Redesigning a minibinder for a ProQ/FinO domain-containing protein

Target, from the Sinorhizobium/Ensifer group: MGQKPATTKFSRKNSSPVLAREREVAKTEAINTLLTRSIAILPAKLGDPIRPFALGLWNDIRPLLKPEISVTALRKAMATYVHSRSYQIAVARPGSFRHDINGEPVEPVSDADRLDALKKHESFKEGDGLSRPEPAAPAPLSKTEAIRLSLLRRKETRR

Starting 89-residue binder: GEDWLRRLVKILYELLDNEEMLKFDFYMMDDSQQDGMLLLLDIAIEYERLKKNGEISESAEDFHVRKFREYSEKQQQQIRDLAEFYRNQ

Co-folded model of the target and the binder:
Amino acid sequence: MGQKPATTKFSRKNSSPVLAREREVAKTEAINTLLTRSIAILPAKLGDPIRPFALGLWNDIRPLLKPEISVTALRKAMATYVHSRSYQIAVARPGSFRHDINGEPVEPVSDADRLDALKKHESFKEGDGLSRPEPAAPAPLSKTEAIRLSLLRRKETRR
Amino acid sequence: GEDWLRRLVKILYELLDNEEMLKFDFYMMDDSQQDGMLLLLDIAIEYERLKKNGEISESAEDFHVRKFREYSEKQQQQIRDLAEFYRNQ
Repeated sequence: MGQKPATTKFSRKNSSPVLAREREVAKTEAINTLLTRSIAILPAKLGDPIRPFALGLWNDIRPLLKPEISVTALRKAMATYVHSRSYQIAVARPGSFRHDINGEPVEPVSDADRLDALKKHESFKEGDGLSRPEPAAPAPLSKTEAIRLSLLRRKETRR
Repeated sequence: GEDWLRRLVKILYELLDNEEMLKFDFYMMDDSQQDGMLLLLDIAIEYERLKKNGEISESAEDFHVRKFREYSEKQQQQIRDLAEFYRNQ
């Protein structure tokens, strides 16, 4: 296993970036066709690296949406890509970074987000309907309260 | 006025039944949009409590509009920023 790129002192590769296959390229192509131009953060061909998105990237992408295309279509296309196994693996890998619209790294993926992506990755591996429920400890929280807490924690760990 | 907010509230309640899409949307939001979402969720949490207790007969949309008007100008702007995330949906 080789060392990583990006010319760091740990450039002796000890993990490989996750690379796009045909299914990821098809998904990112579906995103790019909705936009007035293709964006560099998305893999365009087989072997391009999968780069986790920066928080707030929507503000950079939304203005590129073709005027005749619905926001919902863009959200769905982007969610399809983000929910893919390869994207989740890219988020979960040690040393993963978030990237801007030009594909440049801006900050590390938080430990919390890596863990969440790892859990999703393990679910894909099982792929059998043995869904282990979240530890639904008898919390006093309603579903909506639990959702809000989860989102708040992600926002706070982003810093 | 508040037609934009009523539409946003409908989107919110659809998202509560589609948690993965809500998380994706939040993942893509900036700080102001995220704060706006948290504020709407606060209103939704209170609405659900009151409705469960039989203490409210308003619709969720009417309740959100009323609570929105009680928020500060900054909080109202954060919710408007959130609405912009969903513009043309």

On this ProQ/FinO domain-containing protein, the binder's second helix meets a hydrophobic patch including F53, W58, M78 and V82, bordered by R75. Its third helix follows a basic target helix bearing R148 and K155. All structures and outcomes here are computed predictions, and none is measured. Each variant is built on and compared with the template, the best design so far.

1. Problem: Binder F24 packs against target R75, M78, A79 and V82, while binder D25 forms a salt bridge with that arginine. Do F24W and D25E make the modelled binder stickier? Solution: No, it is predicted to be far less sticky, and the template stays. E25 keeps the bridge, but W24 lies toward target F53, L57 and W58. The pose shifts, and binder M28 loses its contact with target F53. The larger ring may be crowding M28, though the two mutations are not separated.

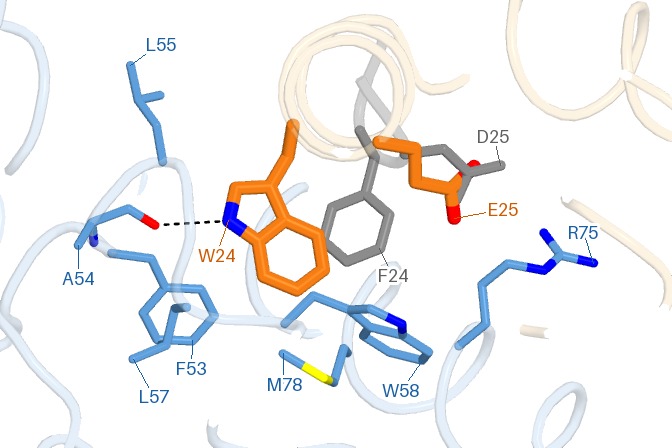
F24W and D25E near target F53, W58, R75 and M78, with old side chains gray, new ones orange and target residues blue. These views use one predicted model apiece and draw its polar contacts as dashes; the description keeps to bonds found in a majority of the models.

2. Problem: Binder L15 grazes target R75, and binder Y27 hydrogen-bonds to target R98. True or false: with L15M and Y27A, predicted binding falls below the template's. Solution: True, it is expected to bind less well, so neither is kept. M15 remains peripheral, A27 only brushes the target, and binder M28 loses its packing against target M78. Removing the tyrosine ring plausibly leaves this region less supported.

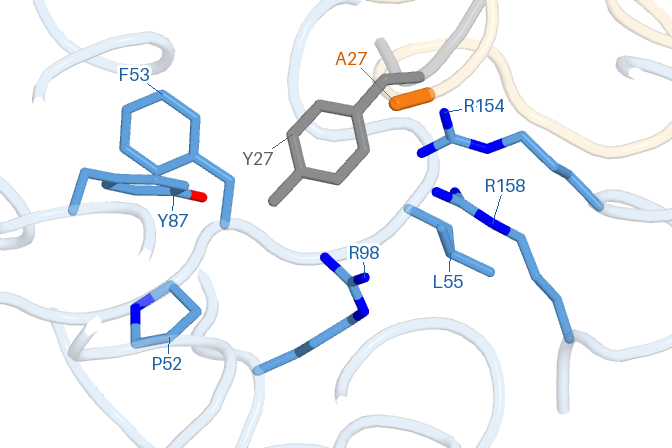
Y27A beside target L55, R98, R154 and R158.

3. Problem: Binder M28 nestles among target F53, L57, W58 and M78, and binder D42 pairs with target R148. Do M28L and D42L weaken predicted binding? Solution: Yes, they do, and both are dropped. L28 still packs against target W58 and M78 but loses the other two, while L42 touches the arginine without a salt bridge. Leucine may fit poorly at either site, but the contacts do not settle the cause.

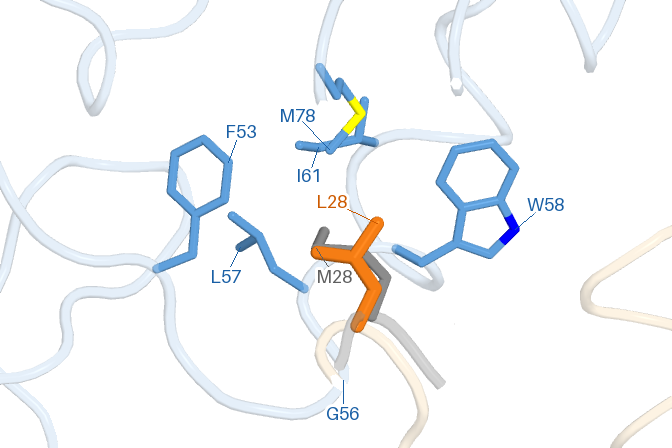
M28L among target F53, L57, W58 and M78.

4. Problem: Binder F24 rests on the target helix carrying M78 and A79, and binder loop residue D30 hydrogen-bonds to target N59. Could F24W and D30N weaken the modelled interaction? Solution: Yes, the predicted loss is large, and the template stands. W24 packs against target F53 and V82, and N30 has no lasting contact. A second large loss with tryptophan suggests that its ring is too bulky here.

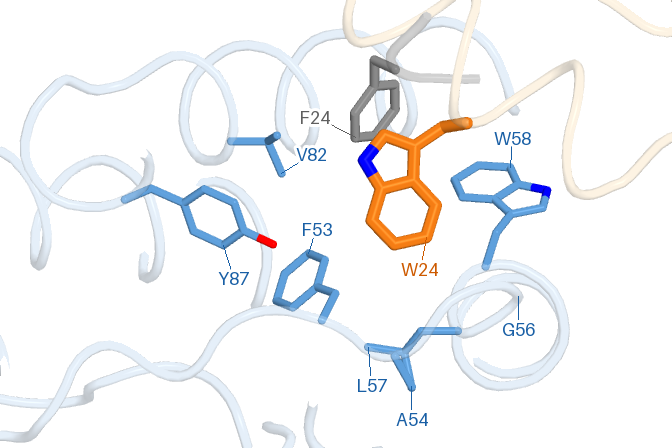
F24W near target F53, W58 and V82.

5. Problem: In the binder's third helix, L38 lies against target R148 and L152, and the binder's D42 forms a salt bridge with that arginine. Do L38M and D42R make the modelled binder stickier? Solution: No, it is predicted to be about equally sticky, and neither is adopted. M38 adds packing against target L151 and a backbone hydrogen bond to target R148, while R42 brings like charges together. A gain may offset a penalty, or both positions may simply be tolerant.

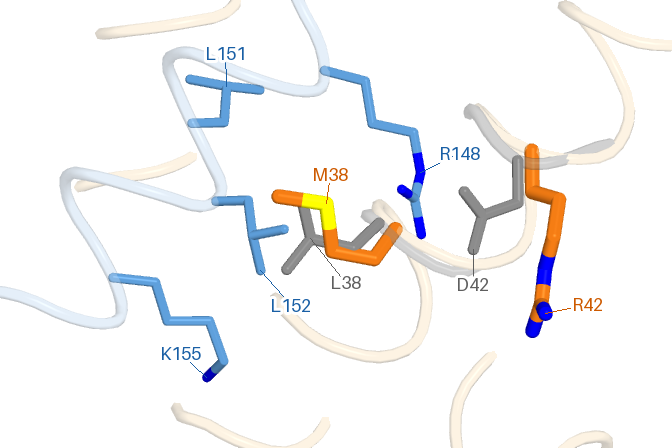
L38M and D42R beside target R148, L151 and L152.

6. Problem: Binder L15 and E20 only skim target R75 and H83, respectively. True or false: with L15M and E20Y, the binder is no longer expected to bind as well as the template. Solution: False; predicted binding is about the same, and the template is unchanged. M15 stays marginal, while Y20 packs against target H83 and hydrogen-bonds to it. This added contact at the rim seems to contribute little.

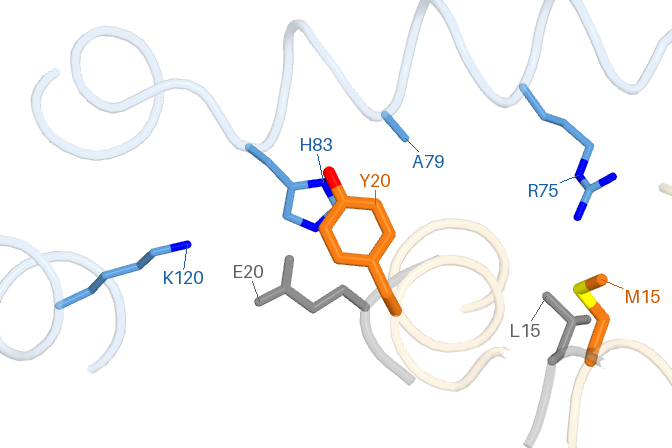
E20Y and L15M with target R75, A79 and H83.

7. Problem: Binder E70, in the fourth helix, makes no stable target contact, and the binder's terminal Q89 hydrogen-bonds to target R75. Do E70S and Q89D weaken predicted binding? Solution: No, they strengthen it in the model, and both enter the template. D89 forms a salt bridge with target R62, and binder N88 gains a hydrogen bond to the backbone of target V71. Since S70 stays off the interface, an acid anchoring the tail is the likelier explanation, though it is not tested alone.

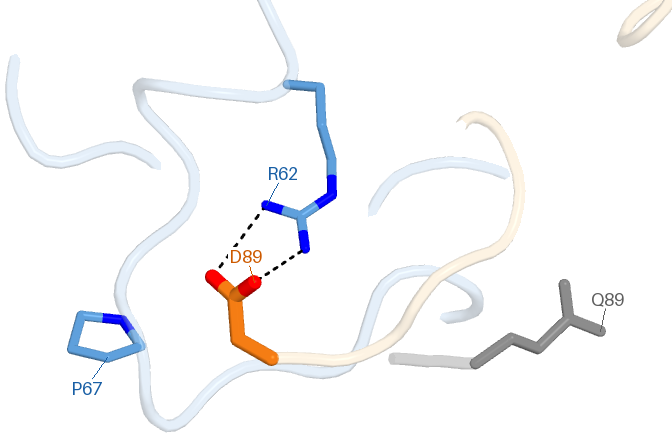
Q89D near target R62 and P67, with the old binder laid onto the new pose.

8. Problem: Binder L16 touches target T144 and makes a backbone hydrogen bond to target K143, while binder F24 sits against target R75, M78, A79 and V82. Could L16T and F24Y weaken the modelled interaction? Solution: Yes, they are predicted to weaken it greatly and are discarded. T16 keeps the backbone bond and packs against target I147. Y24 hydrogen-bonds to target H83 but leaves target R75 and M78. Its hydroxyl may pull the ring from a seat that fits phenylalanine closely.

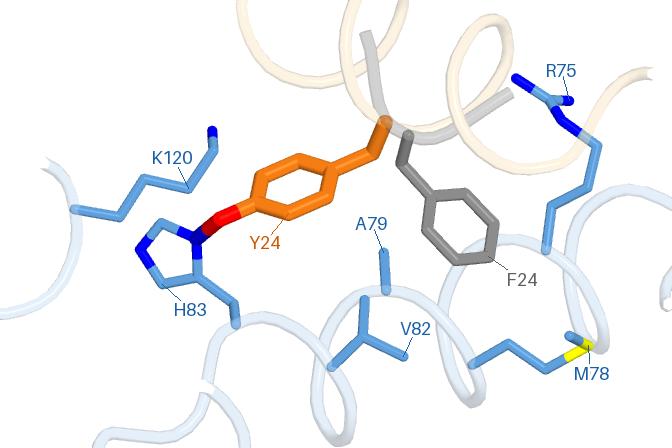
F24Y among target M78, A79, V82 and H83.

9. Problem: Binder D35 forms a salt bridge with target K155, and binder N88 bonds to the backbone of target V71. Do D35Y and N88V make the modelled binder stickier? Solution: No, it is predicted to be much less sticky, so the template holds. Y35 rests against the lysine, V88 loses steady contact, and the bridge from binder D89 to target R62 disappears. Valine's side chain cannot hydrogen-bond, so the tail may come loose, although tyrosine's bulk could also matter.

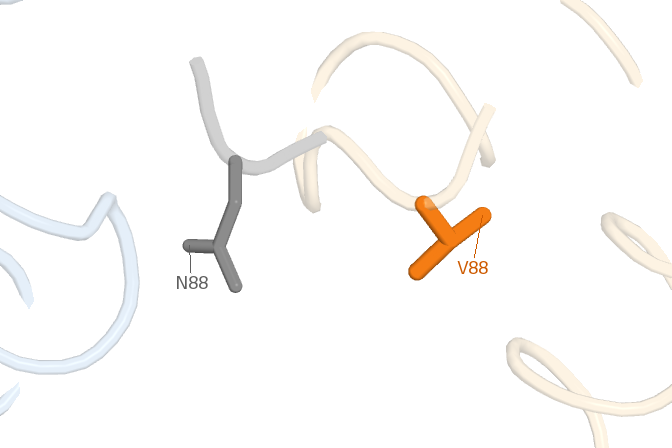
N88V, with the old binder laid onto the new pose and no target residue close enough to draw.

10. Problem: Binder E19 leans on target I147, and binder D35 pairs with target K155. True or false: with E19Q and D35N, predicted binding no longer matches up to the template's. Solution: False; it is now expected to bind better, and both are carried forward. Q19 keeps its contact, while N35 scarcely reaches the lysine. That salt bridge appears dispensable, but the contacts do not explain why replacing these acids with amides helps.

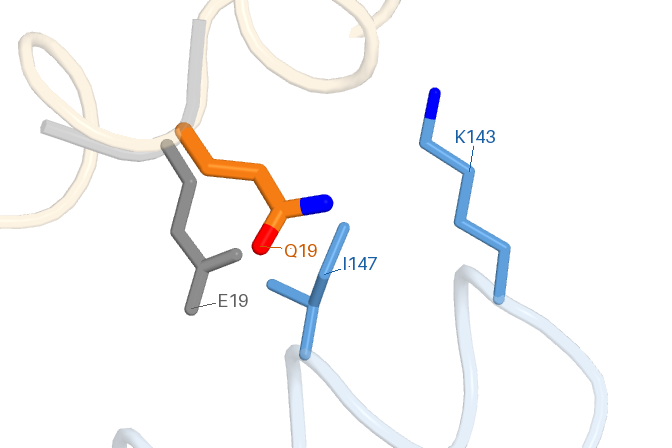
E19Q beside target K143 and I147.

11. Problem: Binder D25 pairs with target R75, and binder R87 makes a backbone hydrogen bond to target R62 despite their like charges. Do D25H and R87K weaken predicted binding? Solution: Yes, they do, and neither is retained. H25 touches target R75 without a salt bridge, binder M21 and F24 lose that arginine, and K87 makes only glancing contacts. Aspartate may help hold the arginine where its neighbours can pack against it.

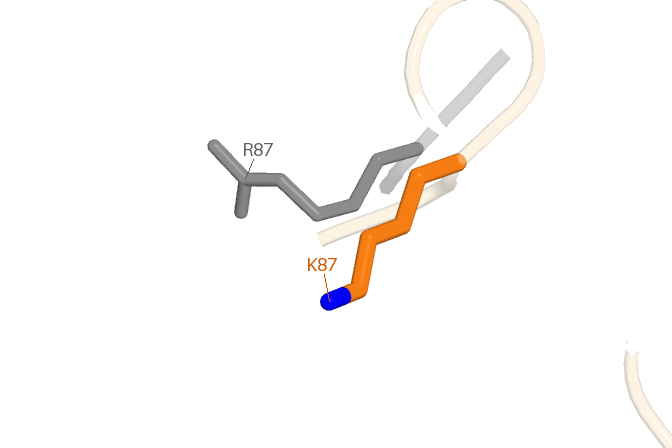
R87K, with no target residue close enough to draw.

12. Problem: Binder M21 lies across target R75, K76 and A79, and binder R87 has its backbone bond to target R62. Could M21W and R87Y weaken the modelled interaction? Solution: Yes, a far weaker interaction is predicted, and the template stays. W21 meets target H83 instead, and the binder's new Y87 finds no steady partner. The pose shifts, costing binder F24 and M28 some packing. The rigid indole may not fit where flexible methionine does, and a looser tail could contribute.

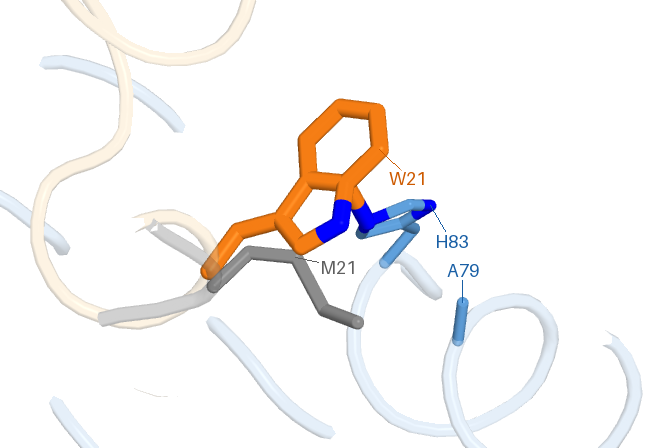
M21W near target A79 and H83, with the old binder laid onto the new pose.

13. Problem: Binder D25 bridges to target R75, while binder N88 packs against target V71 and bonds to its backbone. Do D25M and N88D make the modelled binder stickier? Solution: No, it is computed to be far less sticky, and both are rejected. M25 merely packs against the arginine, while D88 leaves the valine and takes over the salt bridge. Binder R87 also loses its bond to target R62. Moving the acid to the tail may disturb two anchors at once.

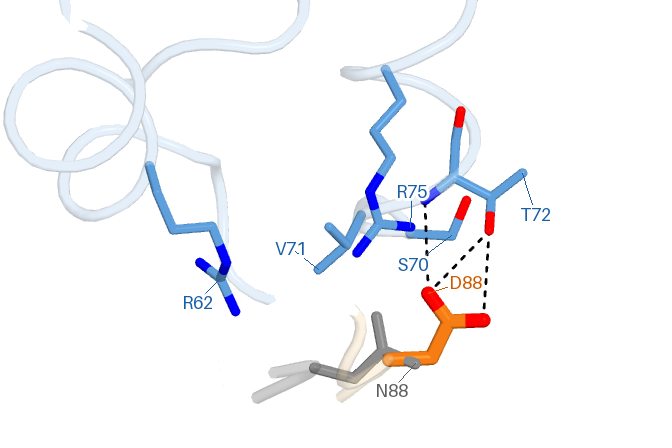
N88D among target R62, V71 and R75.

14. Problem: Binder E20 brushes target H83, and binder M28 contacts target F53, L57, W58 and M78. True or false: with E20K and M28I, the binder is predicted to bind less well than the template. Solution: False; it should bind about as well in the model, and the template is unchanged. K20 packs against the histidine. I28 packs only against target W58, but it and binder M29 gain backbone hydrogen bonds with target G56. These additions may compensate for the lost packing.

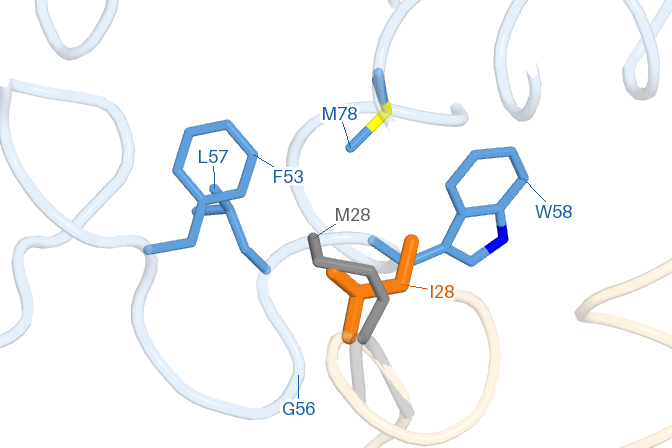
M28I among target F53, G56, W58 and M78.

15. Problem: Binder K23 lightly touches target S150 and L151, and binder loop residue M29 grazes target G56. Do K23I and M29S weaken predicted binding? Solution: No, they are predicted to strengthen it, and both join the template. I23 packs against target R154, and S29 bonds backbone to backbone with target G56. Binder Y27 trades target R98 for target L55, G56 and D113. Removing a positive charge near an arginine may help, as may a smaller loop residue that lets the backbones meet.

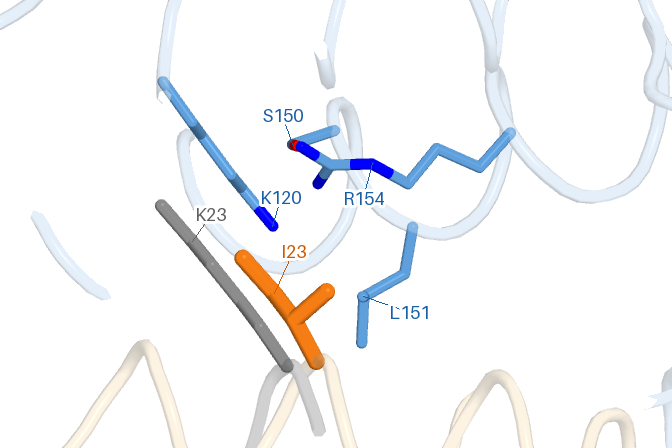
K23I beside target S150, L151 and R154.

16. Problem: Binder L22 and I23 pack against target L151 and R154, respectively. Could L22V and I23V weaken the modelled interaction? Solution: Unlikely; it is predicted to stay similar, and the template is kept. V23 still meets the arginine, while V22 only skims target I147 and L151. Both positions seem to tolerate a smaller hydrophobic side chain.

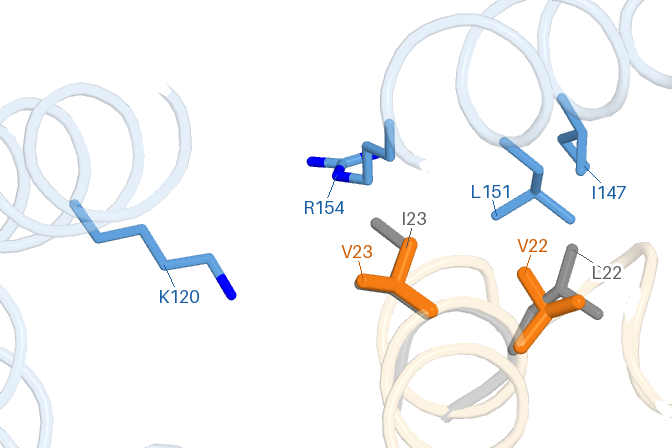
I23V and L22V near target I147, L151 and R154.

The best design carries E19Q, K23I, M29S, D35N, E70S and Q89D. It has a confidently modelled interface and is predicted to bind far better than the start.

Final sequence: GEDWLRRLVKILYELLDNQEMLIFDFYMSDDSQQNGMLLLLDIAIEYERLKKNGEISESAEDFHVRKFRSYSEKQQQQIRDLAEFYRND

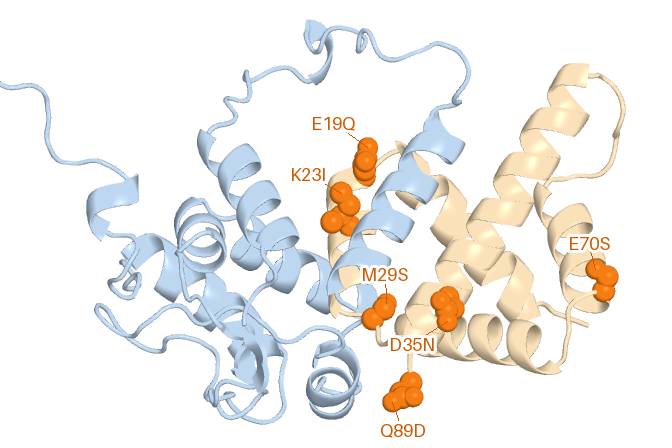
The whole final complex, with the target pale blue, the binder pale orange and side chains that differ from the start as orange spheres.

The predictions favor a binder whose second helix fits the target's hydrophobic patch closely, with methionine at 21, phenylalanine at 24, tyrosine at 27 and methionine, or possibly isoleucine, at 28. Around this core, they favor binder D25 paired with target R75, and a tail in which N88 meets target V71 and D89 meets target R62. Toward the basic target helix, they favor a hydrophobic residue at binder position 23 and neutral amides at 19 and 35, along with serine at 29 in the connecting loop. Binder positions 15, 20, 22 and 38 look more forgiving.

They disfavor larger rings at binder positions 21 and 24, alanine at 27, and replacing D25, R87 or N88. Because every mutation comes with a partner, these assignments are inferences. Overall, the predictions favor keeping the core seated and the tail anchored over adding a new contact that displaces either.